# Side-chain changes in a minibinder against a Nocardia recombinase-domain protein

The target is a resolvase/invertase-type recombinase catalytic domain-containing protein from Nocardia.

Target sequence: MSFYHFAPALGYLRADLSGIRQPWDEIRMRHLAPRLGYNLRKTIVFTAATTHRIERLLDQVDRHGAEAVFVPGRHHLDGQLEVLREHVGVVIDLDDELRAGRRPRAPRAERGLSGVWKWITG

Starting minibinder: MTMKEKLAELNREFSALQQKALADQYRKNGVEDPPGLTDEEFAELAAIMDAAFADYERQKRAIEA

All structures and binding outcomes here are computed predictions, with no measurements behind them.

## Trial 1: F42L

F42L, in the binder's second helix, gives a poorer predicted binder than the starting design. Phe42 lies against the target's Trp24, Arg28, His31 and Leu98, whereas leucine keeps only Trp24 and His31, and the binder shifts. Leucine is still hydrophobic, so the loss probably reflects the missing breadth of the aromatic ring. Phe42 stays.

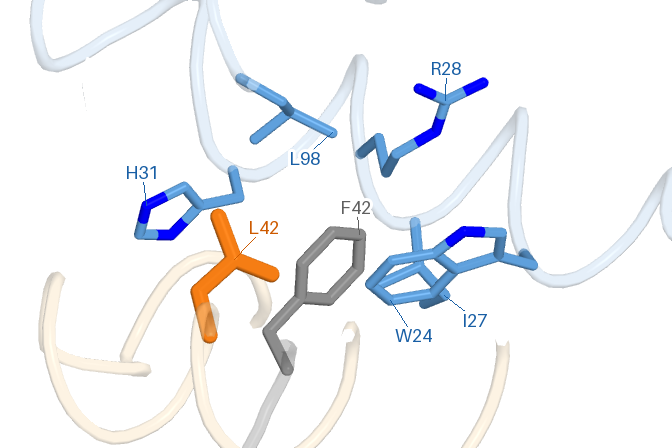
F42L beside target Trp24, Ile27, Arg28, His31 and Leu98, with the old side chain gray, the new one orange and the target's residues blue. Only one of the repeated predictions is pictured each time, with dashes for its possible hydrogen bonds; some don't hold up in repeat predictions, and the text doesn't count them.

## Trial 2: P35D

With P35D, in the loop between the binder's helices, predicted binding is about the same. Proline only grazes the target's Arg30 and Arg35, and aspartate is similarly marginal beside Arg30, His31 and Pro34. The new carboxylate forms no salt bridge, perhaps because its side chain is too short. The change is not kept.

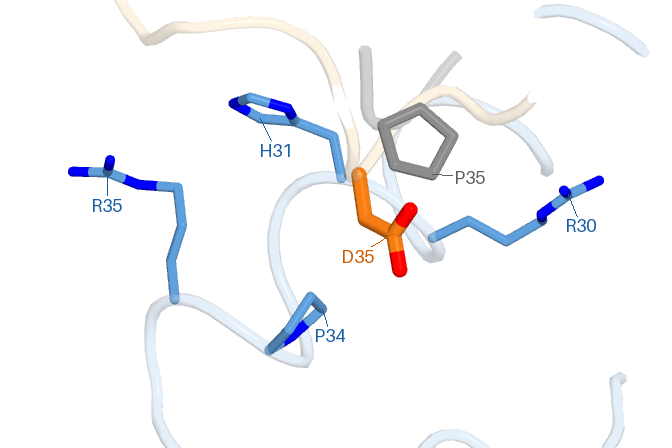
P35D with target Arg30, His31, Pro34 and Arg35.

## Trial 3: F42N

F42N makes the design a poorer predicted binder. Asparagine hydrogen-bonds to the target's His31 in a shifted pose, but gives up the ring's contacts with Trp24, Arg28 and Leu98. As with leucine, the smaller residue covers less of the target, and a polar bond apparently cannot repay that loss. The starting design remains the best so far.

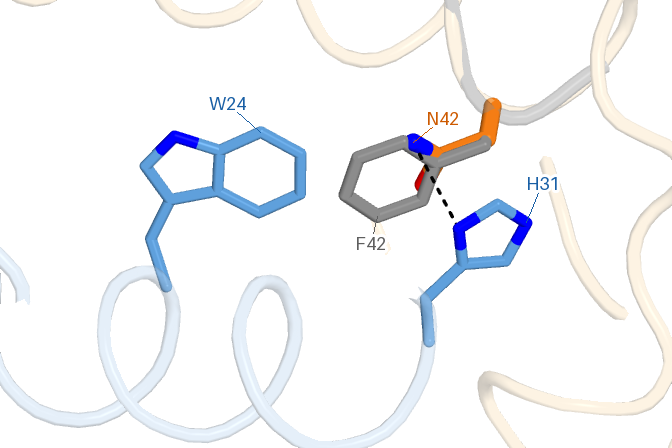
F42N with target Trp24 and His31, the old binder overlaid on the new pose.

## Trial 4: Q18R

A poorer predicted binder results from Q18R, in the first helix. Both glutamine and arginine hydrogen-bond to the backbone of the target's Ile20 and rest against its Pro23, so the contacts do not explain the difference. One possibility is that a positive charge is unwelcome near a target helix already rich in arginine. Gln18 is retained.

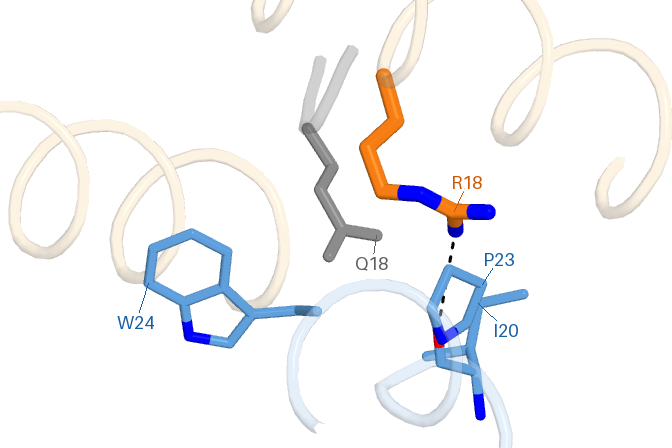
Q18R with target Ile20, Pro23 and Trp24.

## Trial 5: A46S

A46S, in the second helix, leaves predicted binding essentially unchanged. The binder moves, but serine sits against the target's Trp24 as alanine does. The site seems to accept either small residue without rewarding the hydroxyl, and alanine stays.

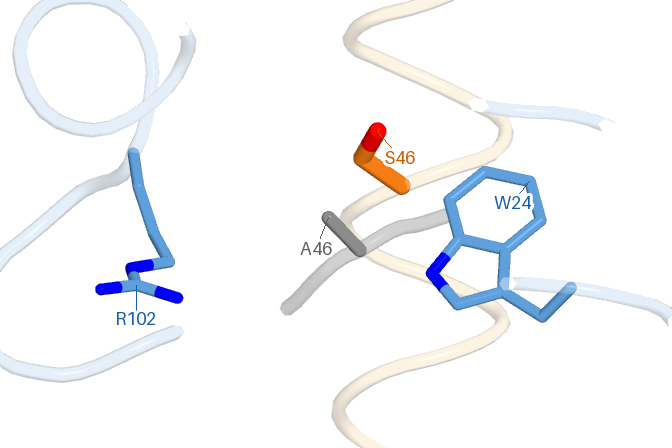
A46S with target Trp24 and Arg102.

## Trial 6: L22F

L22F, in the first helix, gives a better predicted binder. Leucine touches the target's Trp24 and Ile27, and phenylalanine keeps these while extending to Pro23. The larger ring plausibly covers this nonpolar patch more completely, which appears to outweigh the binder's Phe53 losing contact with target Ile20 as the pose adjusts. L22F is carried forward as the best design so far.

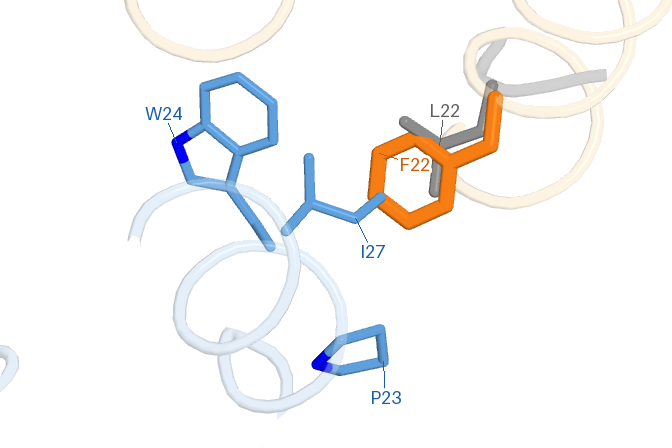
L22F with target Pro23, Trp24 and Ile27, the old binder overlaid on the new pose.

## Trial 7: L45E

With L45E, in the second helix, the design becomes a far poorer predicted binder. Leu45 presses against the target's Trp24, while glutamate only skims Trp24 and Trp119. The likely cost is twofold: hydrophobic contact with the indole is lost, and a carboxylate that prefers water sits beside aromatic surface. Contacts gained elsewhere in the altered pose do not compensate, and Leu45 stays.

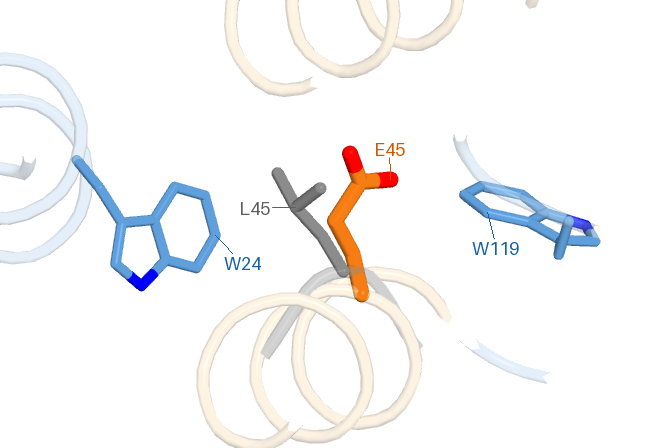
L45E with target Trp24 and Trp119, the old binder overlaid on the new pose.

## Trial 8: F53Y

F53Y, further along the second helix, yields a predicted binder comparable to the best design so far. Phenylalanine meets the target's Arg21 and Trp24; after a shift, tyrosine meets Ile20 and Arg21. This looks like an even exchange of nonpolar contact, and it is not adopted.

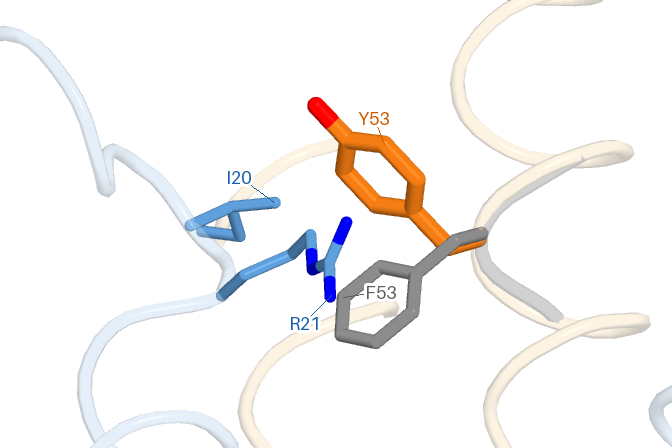
F53Y with target Ile20 and Arg21, the old binder overlaid on the new pose.

## Trial 9: A62E

Predicted binding holds level with A62E, near the binder's C-terminus. Although the pose changes, neither alanine nor glutamate has a lasting contact with the target, which probably explains why the added charge matters so little. Ala62 remains.

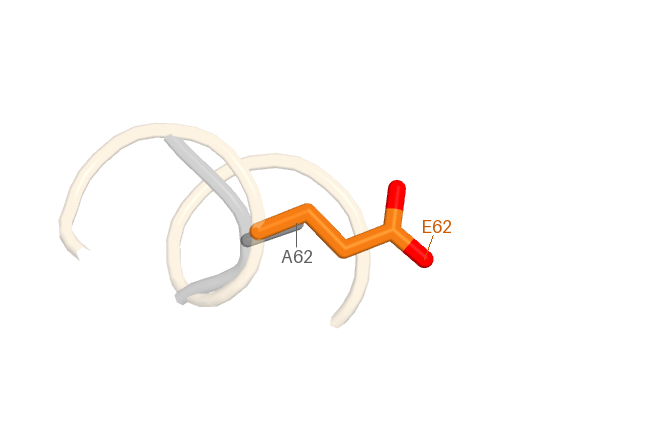
A62E, the old binder overlaid on the new pose, with no target residue near enough to draw.

## Trial 10: P35E

P35E, in the loop, makes a better predicted binder. In the Phe22 design, Pro35 has no persistent partner, whereas glutamate lies along the target's Arg30 and forms a salt bridge with it. As the binder resettles, its Gln18 gains a hydrogen bond to the backbone of target Trp24, its Leu37 backbone bonds to target His31, and its Phe42 reaches target Ile27.

Glutamate's extra methylene may supply the reach that aspartate lacks, although P35D was tested with Leu22, so the comparison is imperfect. L22F+P35E is now the best design so far.

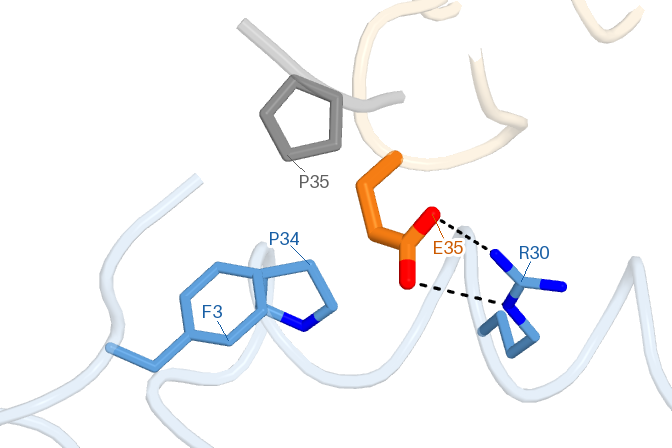
P35E with target Phe3, Arg30 and Pro34, the old binder overlaid on the new pose.

## Trial 11: P34L

The neighboring loop change P34L produces a far poorer predicted binder. The binder's Pro34 fits against the target's Ile27 and Arg30, but leucine retains only Ile27. The pose moves, and the contacts just acquired by binder Gln18, Leu37 and Phe42 disappear. Proline restricts backbone rotation, so it may hold the loop in a shape that supports the wider interface. It is kept.

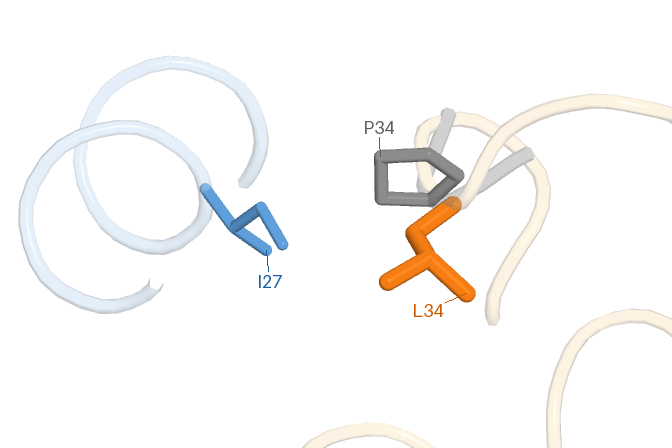
P34L with target Ile27, the old binder overlaid on the new pose.

## Trial 12: D55N

D55N, in the second helix, gives neither a better nor a poorer predicted binder. Aspartate has no stable target contact, while asparagine, in a shifted pose, touches the target's Trp119 and Ile120 and hydrogen-bonds to the Trp119 backbone. These additions near the target's C-terminus bring no evident benefit, for reasons the contacts leave unclear. Asp55 stays.

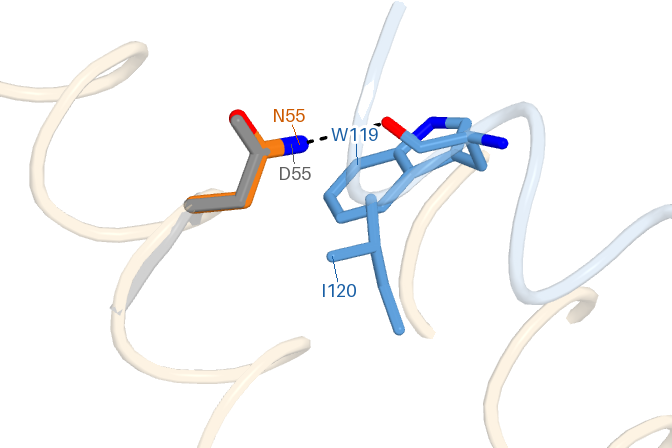
D55N with target Trp119 and Ile120, the old binder overlaid on the new pose.

## Trial 13: E35Y

With E35Y in the loop, the design is a poorer predicted binder. Tyrosine spreads over the target's Met1, Phe3, Pro34 and Arg35, and its backbone hydrogen-bonds to Arg35, but the salt bridge to Arg30 is gone. Binder Leu37 also loses its bond to target His31, and binder Phe42 its contact with target Ile27. A well-placed charge pair seems to be worth more here than broad aromatic contact, and Glu35 remains.

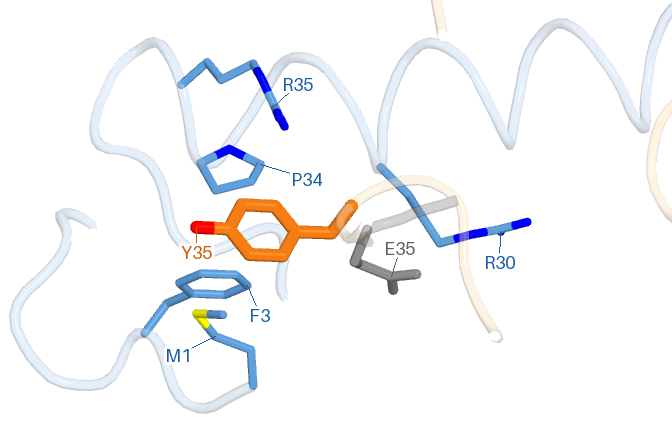
E35Y with target Met1, Phe3, Arg30, Pro34 and Arg35.

## Trial 14: D50G

D50G, in the second helix, makes little difference to predicted binding. Neither residue engages the target consistently, though the binder shifts and its Phe42 picks up target Trp117. Glycine generally destabilizes helices, but no penalty is apparent at this modelled interface. The change is set aside.

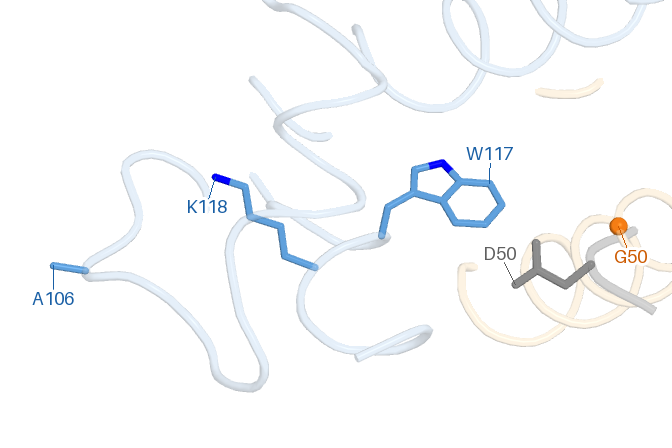
D50G with target Ala106, Trp117 and Lys118.

## Trial 15: A47Q

An equivalent predicted binder comes from A47Q, in the same helix. Alanine merely brushes the target's Pro107, and glutamine finds no regular partner in the adjusted pose. The position appears peripheral, with little to lose, and Ala47 is retained.

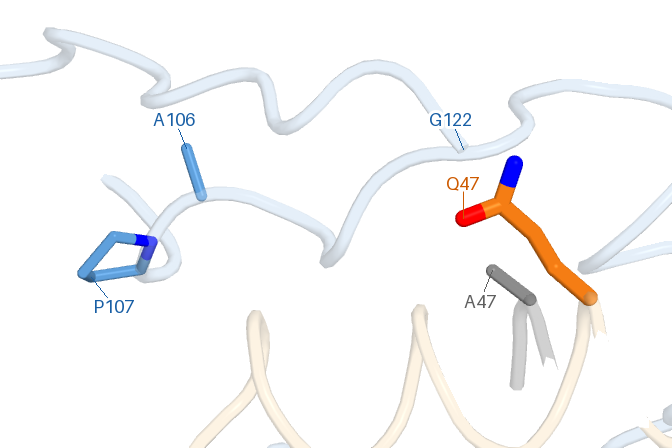
A47Q with target Ala106, Pro107 and Gly122.

## Trial 16: F22Q

F22Q, in the first helix, gives a poorer predicted binder. Of the target's Pro23, Trp24 and Ile27, glutamine keeps only Ile27. The binder's Gln18 also loses its contact with target Pro23 and its hydrogen bond to the Trp24 backbone. Together with L22F, this suggests that a broad nonpolar ring suits the patch and may help position Gln18, a helical turn away. Phe22 stays.

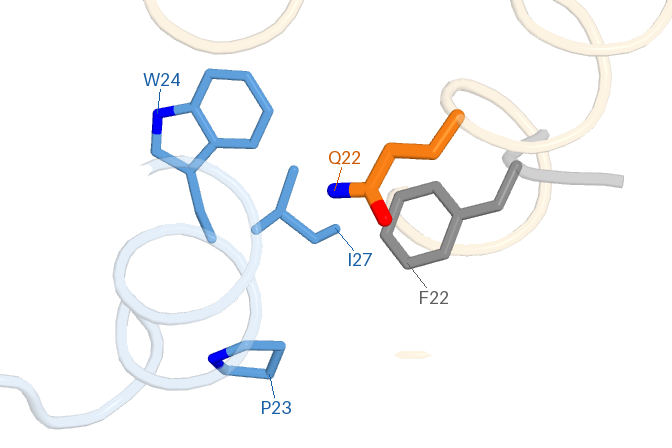
F22Q with target Pro23, Trp24 and Ile27.

## Trial 17: Y56W

Y56W, late in the second helix, leaves predicted binding much as it is. Tyrosine and tryptophan both lean on the target's Ile20, and the larger ring finds no further partner. Either aromatic residue seems sufficient, and the change is not taken up.

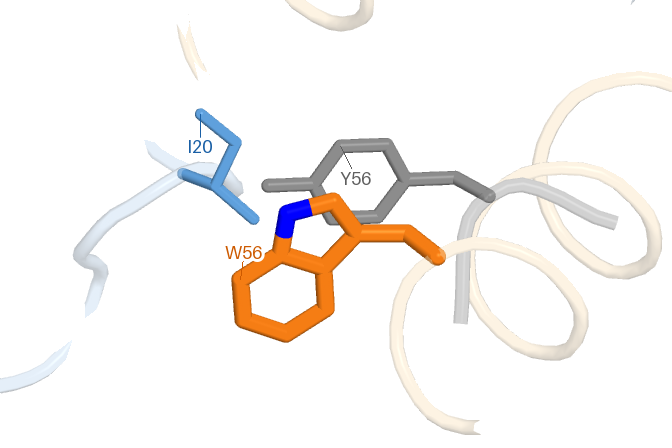
Y56W with target Ile20.

## The final design: L22F+P35E

The best design overall carries L22F+P35E. It is a far better predicted binder than the starting design, and its interface is modelled with confidence.

Final sequence: MTMKEKLAELNREFSALQQKAFADQYRKNGVEDPEGLTDEEFAELAAIMDAAFADYERQKRAIEA

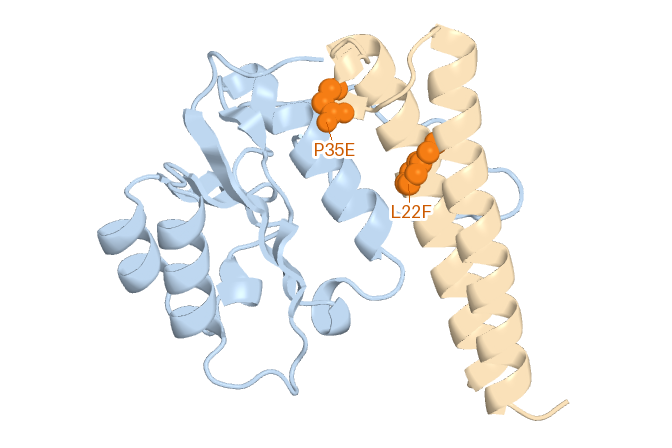
The whole final complex, with the target pale blue, the binder pale orange and the side chains of L22F+P35E as orange spheres.

## What this target wants from a binder

The predictions favor broad nonpolar coverage of the target helix that bears Pro23, Trp24, Ile27 and His31. On the binder, this means phenylalanine at positions 22 and 42 and hydrophobic leucine at 45. A small residue at 46, Met49 and Phe53 complete the surroundings of target Trp24. Binder Asn11, Phe14 and an aromatic residue at 56 cover target Ile20, although positions 11, 14 and 49 were not varied.

The favored polar contacts are specific. Neutral Gln18 on the binder bonds to the target backbone, and Glu35 pairs with target Arg30, next to a proline at binder position 34 that probably shapes the loop. The model also has the binder's Leu37 backbone bonding to target His31 and Arg35, and its Asp39 pairing with that arginine.

The predictions disfavor smaller or polar replacements for the binder's rings at 22 and 42, arginine at 18, tyrosine in place of Glu35 and, most strongly, glutamate at 45 or leucine at 34. The changes tried at binder positions 46, 47, 50, 53, 55, 56 and 62 are tolerated but offer no predicted gain, even where they add contacts.